# Mutating an antibody Fv against the ferredoxin of carbazole 1,9a-dioxygenase

The target is the ferredoxin component of carbazole 1,9a-dioxygenase: MSMTKVYDINVTLDGEELHFQMNEDATNIVDAAFEAGITLPSSCRSGSCCTCRALVTEGEVVMETNMALDDDEVEEGYTLSCQARPVTGSVSLDFDAD

The starting Fv, numbered sequentially along each chain: VH: EVQLVESGGGLIQPGGSLRLSCAASGLTSDINYMSWVRQAPGKGLEWVSVILSNGKIYYADSVKGRFTISRDNSKNTLYLQMNSLRAEDTAVYYCAREFRSDNSWGQGTLVTVSS VL: DIQMTQSPSSLSASVGDRVTITCQASQDISRHLNWYQQKPGKAPKLLIYDATRLQTGVPSRFSGSGSGTDFTFTISSLQPEDIATYYCQQDDKLPYTFGQGTRLEIK

Here is the predicted structure of the unmutated complex.
């Protein structure tokens, strides 16, 4: 039996709509996607590049480390998905946004 | 075991201010992901505000601009500064750690706003 | 904001009865719904999270079901200590919101 909350993560990537579930103890959204069989863009995974950058279109996330996004980008709703964990039960990320 | 104890409630006239405190003990990490929830006498629960682990803050529309949530990690204490109080703010105020399965609530502190 | 509507507002039941309380969300919240128990003069206590999962230490007579917009909370065999007000709460999107509550009494 699991004692942990599960989050619903929706992703727009290359015009596709993808969905997976993420356990509250997962490290970040990119790793949770991988465990669900979904490959999201990622490179440095340290927060120093923008490869995993996505726009949060629904819900809220928090980043452990952010060295690549400026304050304006964060205020607009961008996150580094390789550093991000959900706060709200549902989160939507748009990797196709620019 | 996490324990939360609220204080600072009392009787205040409309337009007045109060500061509520929530002392936390038994935390294995810094005080984070903490919220205030209130309950008017004989009424249901109303979520008021949350402070996230990264310091980001959200408020219910009914209190925006009048209430300020803050924390002091060195004292493991959450605060709610309530300004411009109104009669409808009369309630028991709970602090809560609503972090997934780590769900803990204090016993509440009563705020009465009355002439 | 997501509105949560509970039914009934109150009910009376006998010890041993099966009790059912429903909660409806104004929009799809997946399974991001919690059930709280609040006894008079006490803080709310989380019983069920993610619509169906029992919190640690909660008796197995309590259960939850549903997803999307329609949710059900069940006590399989009512006990005297279950007298309380029960609330649903969504944590799908901020601001989190509660149902208006259901007062449960023993006949």

Every structure and binding outcome here is a computed prediction, and nothing has been measured.

## 1. VL Arg53→Asn

VL Arg53, in CDR-L2, only brushes Ser2 near the target's N-terminus. With Asn there, the mutant ranks higher than the start and becomes the working design.

Asn53 lies lightly against target Ser2, Met3 and Thr4, and VL Tyr49 gains packing on Thr4. A shorter, neutral side chain may let this stretch of the target settle closer.

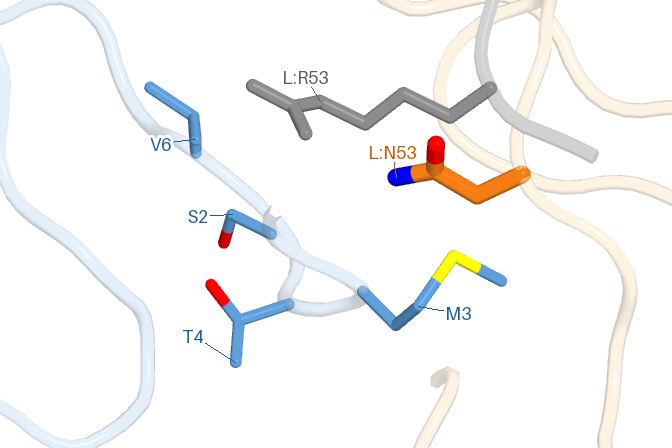
VL Arg53→Asn beside target Ser2, Met3, Thr4 and Val6, with the old side chain in gray, the new one in orange and target residues in blue. Dashes in these pictures mark polar contacts in a single prediction; only those that persist from model to model count as bonds in the text.

## 2. VL Asn53→Arg/Asp92→Arg/Tyr96→Phe

Besides restoring Arg53, this mutant changes two CDR-L3 residues. VL Asp92 hydrogen-bonds to the backbone of target Gly89 and Ser90 and to the Ser90 side chain, while VL Tyr96 bonds to the backbone of target Val87. The combination is predicted to weaken binding greatly, so the working design stays.

No reliable pose emerges. Reversing the charge at 92 and removing the hydroxyl at 96 could each disturb the hold on this target loop, but the three mutations can't be separated here.

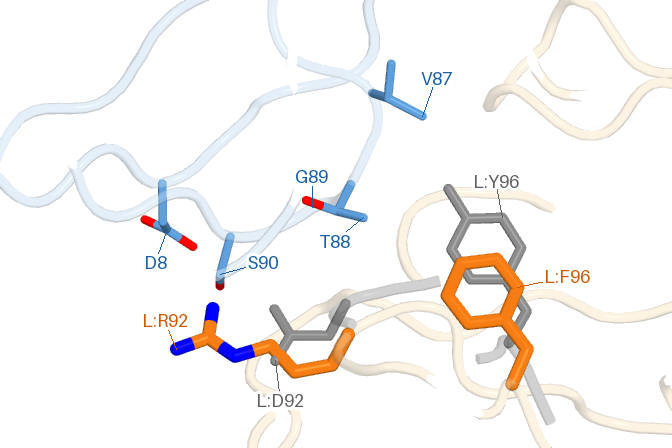
VL Asp92→Arg/Tyr96→Phe laid onto the earlier pose, with target Asp8, Val87, Thr88, Gly89 and Ser90.

## 3. VL Lys93→Glu

VL Lys93, in CDR-L3, makes only glancing contact with target Glu58, Thr88 and Ser90. The Glu mutant ranks far lower and is dropped.

Glu93 just grazes Thr88, and the pose shifts. VH picks up contacts at target Val62 and Met63, but VL Ser30 and His32 lose their hydrogen bonds to target Asp8, and His32 also lets go of Gly89. Repulsion from Glu58 is a plausible cause, since charge can matter even without close contact.

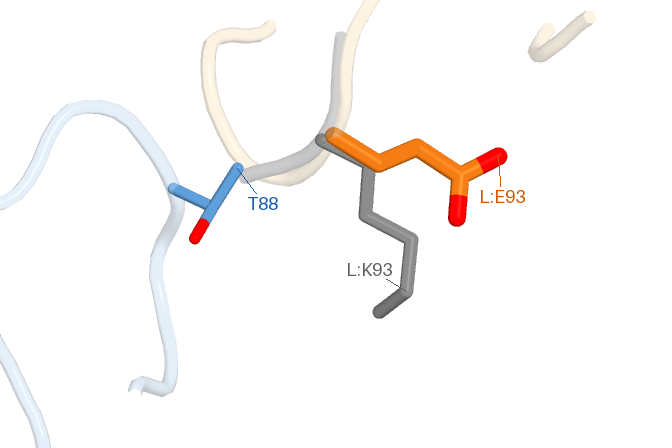
VL Lys93→Glu near target Thr88, with the old binder laid onto the new pose.

## 4. VL Asp92→Arg

Now VL Asp92, the partner of target Gly89 and Ser90, changes alone. This mutant is expected to be a much weaker binder and is not kept.

Again the model finds no convincing pose, so this mutation could account for mutant 2 by itself. Arg is probably too long, and too poor a hydrogen-bond acceptor, to replace a short carboxylate beside Ser90.

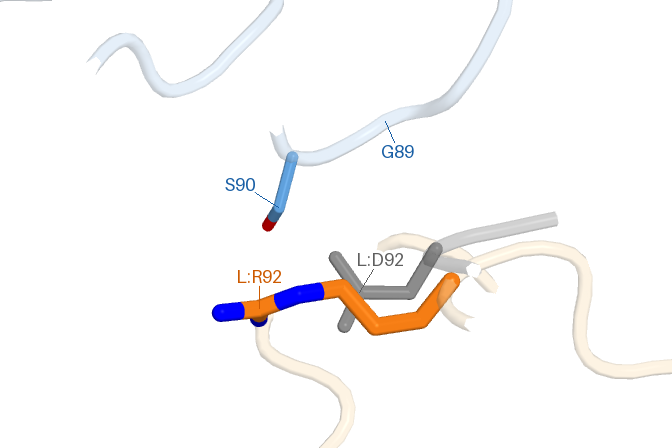
VL Asp92→Arg laid onto the earlier pose, with target Gly89 and Ser90.

## 5. VL Asp92→Pro

VL Asp92 engages target Gly89 and Ser90 partly through its own backbone. Pro in its place ranks far lower, leaving the working design unchanged.

The complex can't be placed with confidence. Pro has neither a polar side chain nor a backbone NH, and its ring may bend CDR-L3 out of register with the target.

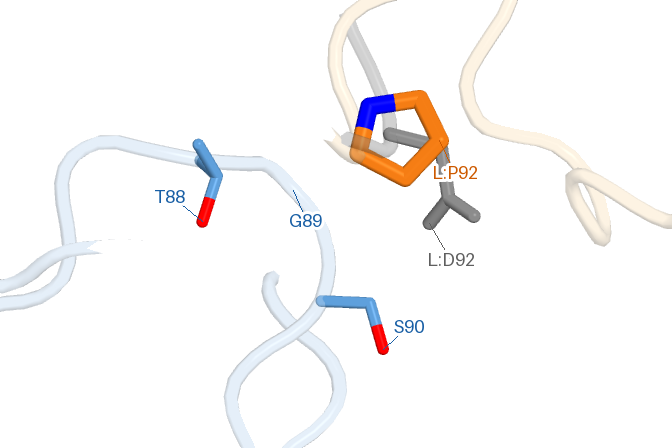
VL Asp92→Pro with target Thr88, Gly89 and Ser90.

## 6. VL Asn53→Gln

VL Asn53 skims target Ser2, Met3 and Thr4. Lengthening it to Gln is predicted to weaken binding, so Asn stays.

Gln53 reaches only Met3, and faintly, although VH Arg100 gains a hydrogen bond to that residue's backbone. Such light contacts explain little, but Gln and Arg both trail Asn, which suggests that length is unwelcome here.

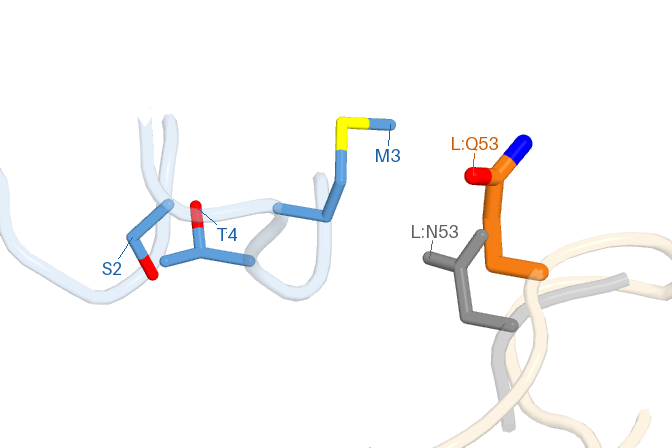
VL Asn53→Gln beside target Ser2, Met3 and Thr4.

## 7. VL His32→Trp

VL His32, in CDR-L1, hydrogen-bonds to target Asp8 and to the backbone of Gly89, which it also rests against. The Trp mutant ranks far lower and is set aside.

No dependable pose is predicted. The fused rings of Trp are probably too bulky for the space between Asp8 and Gly89.

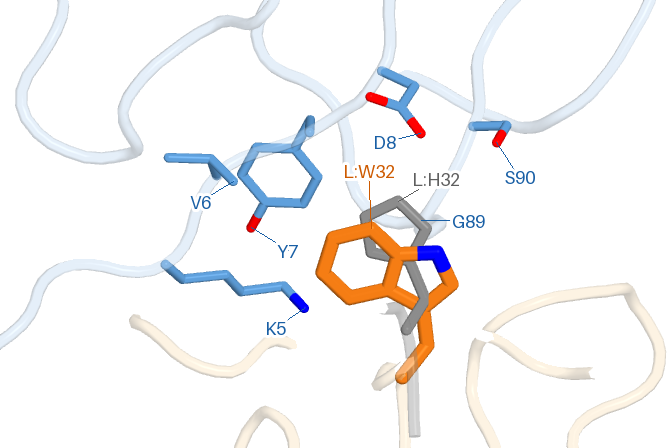
VL His32→Trp with target Lys5 through Asp8, Gly89 and Ser90.

## 8. VL His32→Phe

The same VL His32, with its hydrogen bonds to target Asp8 and Gly89, now becomes Phe. This mutant is expected to be a stronger binder and takes over as the working design.

Phe32 packs against target Tyr7, Asp8 and Gly89, while VL Arg31 gains packing and a backbone-directed hydrogen bond at target Val6. VL Ser30 loses its bond to Asp8, and VL Asp92 loses its backbone pairing with Ser90. A flat, nonpolar ring that fits seems to be worth more than the polar contacts given up.

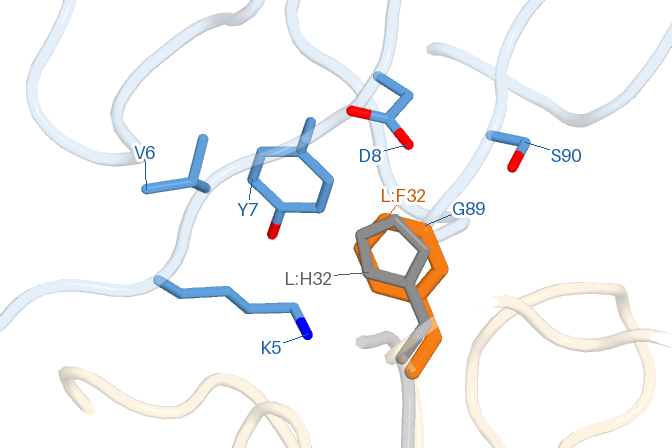
VL His32→Phe with target Lys5 through Asp8, Gly89 and Ser90.

## 9. VL Asp92→Lys

In the working design, VL Asp92 pairs with the backbone of target Gly89 and still hydrogen-bonds to Ser90. Lys is predicted to weaken binding sharply and is rejected.

The Fv adopts a different pose, in which Lys92 forms a salt bridge with target Asp8, bonds to Val6 and Ser90, and lies against Gly89. Those contacts look attractive, but they apparently don't make up for leaving the arrangement that Asp supports.

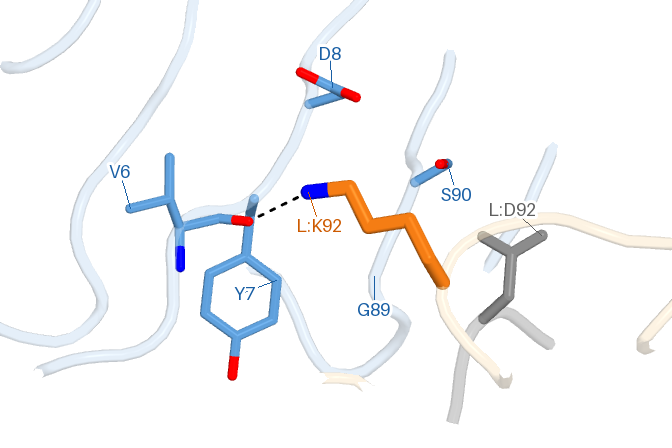
VL Asp92→Lys with target Val6, Tyr7, Asp8, Gly89 and Ser90.

## 10. VL Asp91→Tyr

VL Asp91, in CDR-L3, forms a salt bridge with target Lys5 and pairs backbone to backbone with Gly89. With Tyr, the mutant ranks far lower, so Asp remains.

Tyr91 keeps the backbone bond and packs on Lys5 and Gly89, but it has no charge to offer. VL Asp50 loses its own salt bridge to Lys5, and VH Arg100 loses its contacts with target Lys5 and Glu24. The ring likely disrupts the acidic cradle around Lys5.

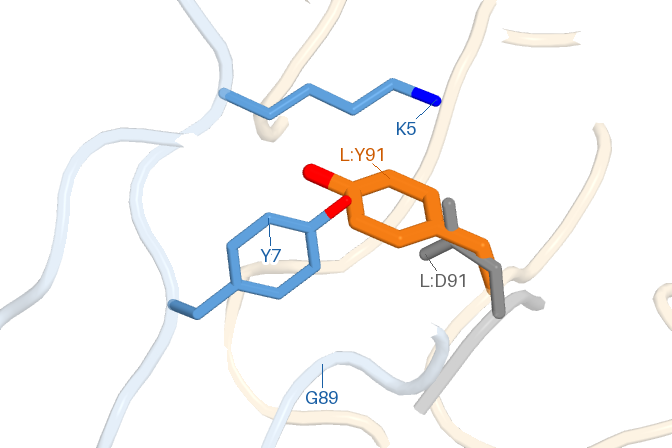
VL Asp91→Tyr with target Lys5, Tyr7 and Gly89.

## 11. VL Leu94→Phe

VL Leu94, in CDR-L3, sits against target Glu60 and Thr88. The Phe mutant is expected to be a far weaker binder and is not carried forward.

Phe94 adds packing on target Val87, and CDR-H2 gains contacts at target Glu60, Val62 and Met63. However, VH Asn54 loses its hydrogen bond to Glu60, VL Phe32 comes off target Asp8, and VL Asp92 loses its bond to the Ser90 backbone. The larger side chain may act as a wedge, though this mixed exchange doesn't clearly explain so large a drop.

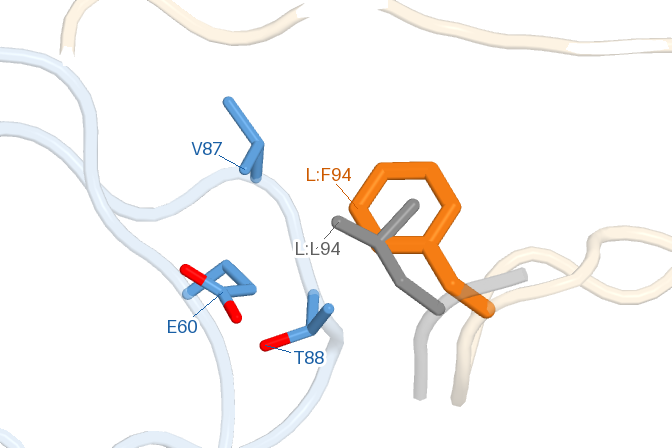
VL Leu94→Phe with target Glu60, Val87 and Thr88.

## 12. VL Asp50→Leu

VL Asp50, in CDR-L2, packs on target Lys5, forms a salt bridge with it and hydrogen-bonds to the Val6 backbone. Leu ranks far lower, and the working design stands.

The prediction settles on no trustworthy pose. Leu has roughly the shape of Asp but can provide neither polar interaction, which probably leaves Lys5 and the Val6 backbone short of partners.

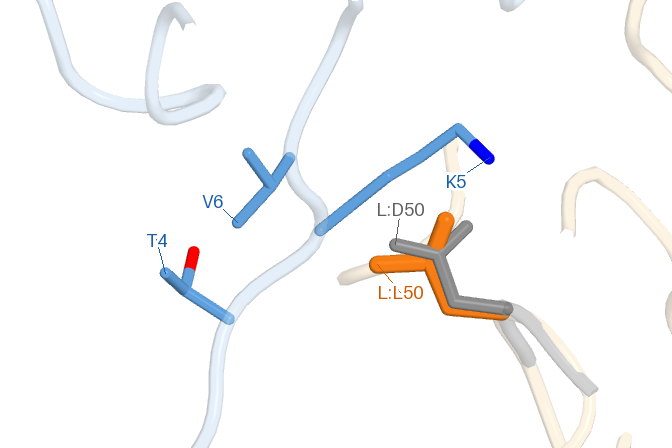
VL Asp50→Leu laid onto the earlier pose, with target Thr4, Lys5 and Val6.

## 13. VH Tyr33→Phe/Arg100→Gly/Ser101→Thr

VH Tyr33, in CDR-H1, packs on target Val87. In CDR-H3, Arg100 lies against target Lys5 and forms a salt bridge with Glu24, which Ser101 only grazes. Together the mutations are predicted to strengthen binding, and all three enter the working design.

Phe33 still covers Val87. Gly100 makes little contact, while Thr101 packs on Glu24 and hydrogen-bonds to it through both side chain and backbone. VH Phe99 now reaches target Val62 and Arg85, and VH Ser53 bonds to the Met63 backbone, although VH Asn54 loses its bond to target Glu60. Removing a long, positive side chain next to Lys5 may let CDR-H3 sit closer, but no single mutation can be credited.

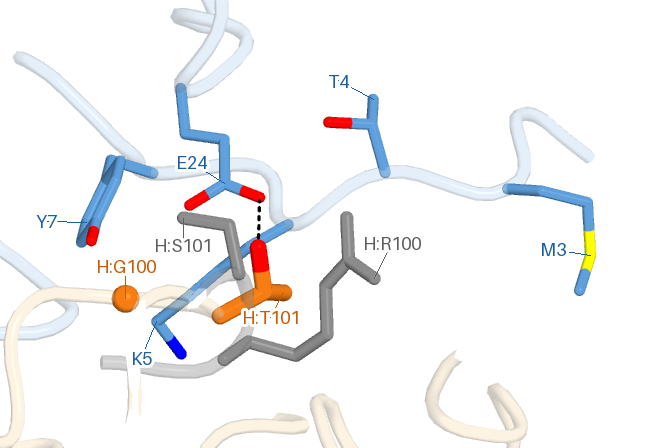
VH Arg100→Gly/Ser101→Thr with target Met3, Thr4, Lys5, Tyr7 and Glu24.

## 14. VL Tyr96→Thr

VL Tyr96 hydrogen-bonds to the backbone of target Val87. Exchanging it for Thr gives a mutant that ranks lower, so Tyr is retained.

Thr96 has no consistent contact with the target, presumably because its hydroxyl can't reach far enough. VH Leu52 gains packing on target Val62, but VH Ser53 and Asn54 lose their contacts with target Met63 and Val74, respectively.

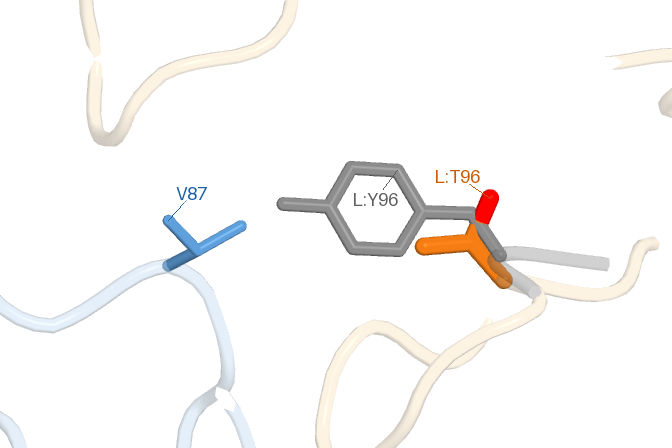
VL Tyr96→Thr with target Val87.

## 15. VL Phe32→Gln

VL Phe32 lies against target Tyr7, Asp8 and Gly89. With Gln, the Fv is expected to be a much weaker binder, and Phe stays.

Gln32 hydrogen-bonds to target Lys5 and the Val6 backbone, but it packs only on Gly89. As with His, hydrogen bonds seem a poor substitute for the surface that Phe covers.

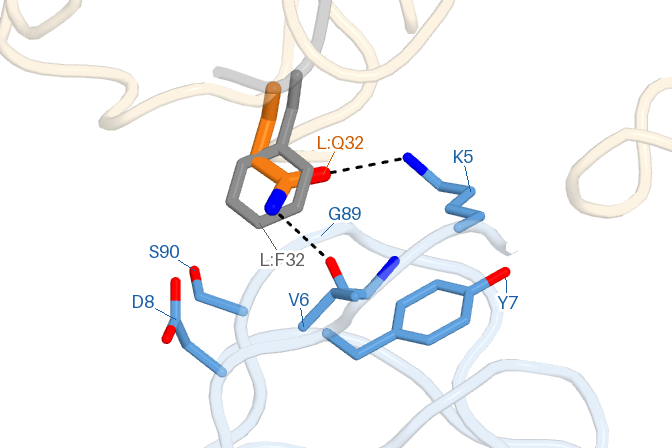
VL Phe32→Gln with target Lys5 through Asp8, Gly89 and Ser90.

## 16. VL Phe32→Ser

Here the VL Phe32 ring that spans target Tyr7, Asp8 and Gly89 gives way to Ser. The mutant ranks far lower and is discarded.

Ser32 scarcely reaches Gly89, and VL Asp92 loses its hydrogen bonds to target Ser90. VH Leu52 does gain packing on target Val62. Ser likely leaves a gap, and the ring may also have been helping to hold CDR-L3 in place.

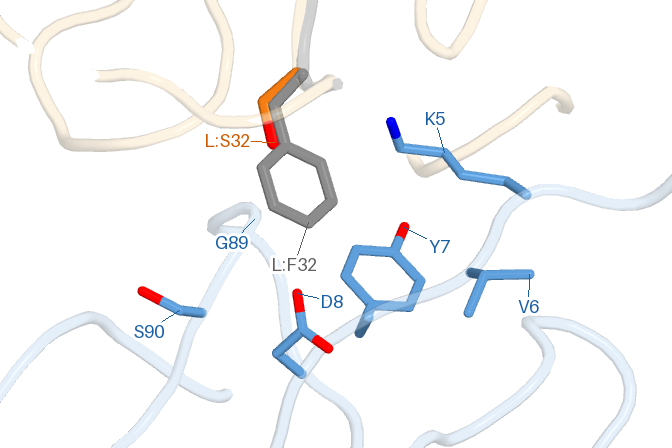
VL Phe32→Ser with target Lys5 through Asp8, Gly89 and Ser90.

## 17. VL Asn53→Ser

VL Asn53 now just brushes target Met3 and Thr4. Ser leaves predicted binding about the same, so the working design keeps Asn.

Ser53 makes no lasting contact with the target. Asn's advantage over Arg and Gln therefore probably comes from being short, more than from any particular interaction.

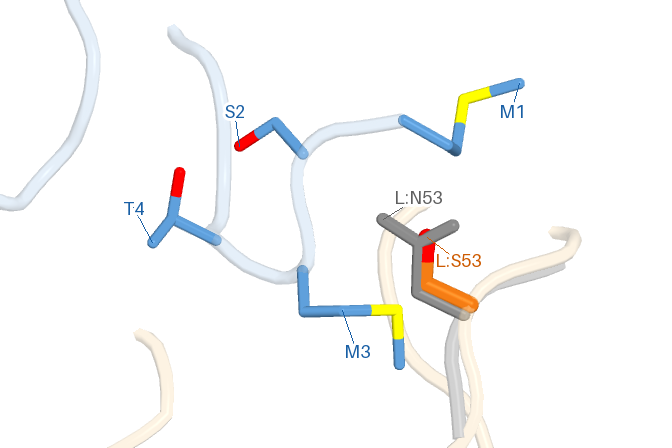
VL Asn53→Ser beside target Met1 through Thr4.

## 18. VH Phe33→Trp

VH Phe33 rests on target Val87. The Trp mutant ranks about level with the working design, which keeps Phe.

Trp33 covers Val87 too. VH Phe99 trades target Val62 and Arg85 for Lys5 and Tyr7, VH Leu52 picks up Val62, and VH Ser53 loses its bond to target Met63. There seems to be room for the larger ring, with gains and losses roughly cancelling.

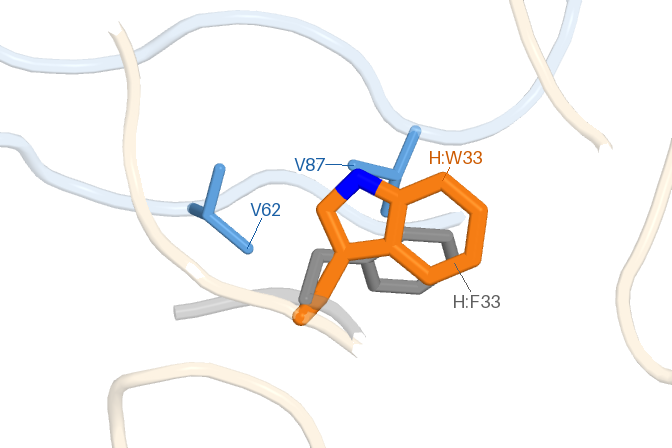
VH Phe33→Trp with target Val62 and Val87.

## The final design

The best design is mutant 13, which carries VH Tyr33→Phe/Arg100→Gly/Ser101→Thr and VL His32→Phe/Arg53→Asn. It is expected to be a much stronger binder than the start, and its interface is predicted with confidence.

Its sequence is: VH: EVQLVESGGGLIQPGGSLRLSCAASGLTSDINFMSWVRQAPGKGLEWVSVILSNGKIYYADSVKGRFTISRDNSKNTLYLQMNSLRAEDTAVYYCAREFGTDNSWGQGTLVTVSS VL: DIQMTQSPSSLSASVGDRVTITCQASQDISRFLNWYQQKPGKAPKLLIYDATNLQTGVPSRFSGSGSGTDFTFTISSLQPEDIATYYCQQDDKLPYTFGQGTRLEIK

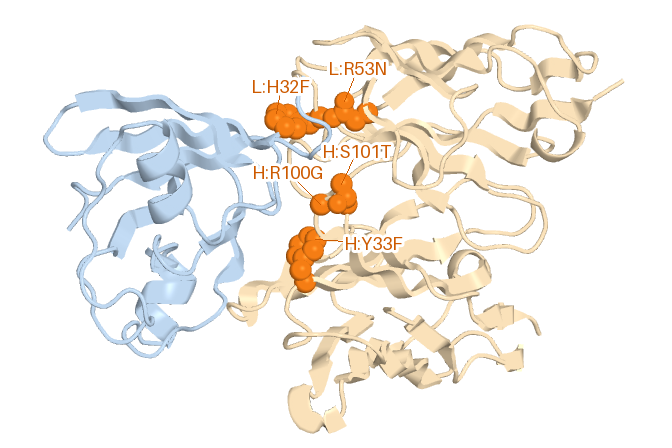
The whole final complex, with the target in pale blue, the binder in pale orange and the side chains that differ from the start as orange spheres.

## What this target wants from a binder

The predictions favor short acidic side chains at VL 50 and 91, around target Lys5, and Asp at VL 92, against target Gly89 and Ser90. They also favor Phe at VL 32, covering target Tyr7, Asp8 and Gly89, where Trp appears too large and polar residues pack too little. Along the rest of CDR-L3, the preference is for Lys93 near target Glu58, Leu94 against target Glu60 and Thr88, and Tyr96 reaching the target's Val87 backbone. VL 53 does best with a short residue such as Asn or Ser.

In VH, Phe or Trp at 33 suits target Val87. Gly100 and Thr101 are favored near target Glu24, though they were only tested together with Phe33. VH Phe99 packs on target Val62, Arg85 and Val87, and VH Lys56 and Tyr58 engage target Glu60, but none of these was varied.

The changes to avoid, by these predictions, are replacing the VL aspartates at 50, 91 and 92, putting a negative charge at VL 93, adding bulk at VL 94, and giving up the ring at VL 32 for extra hydrogen bonds.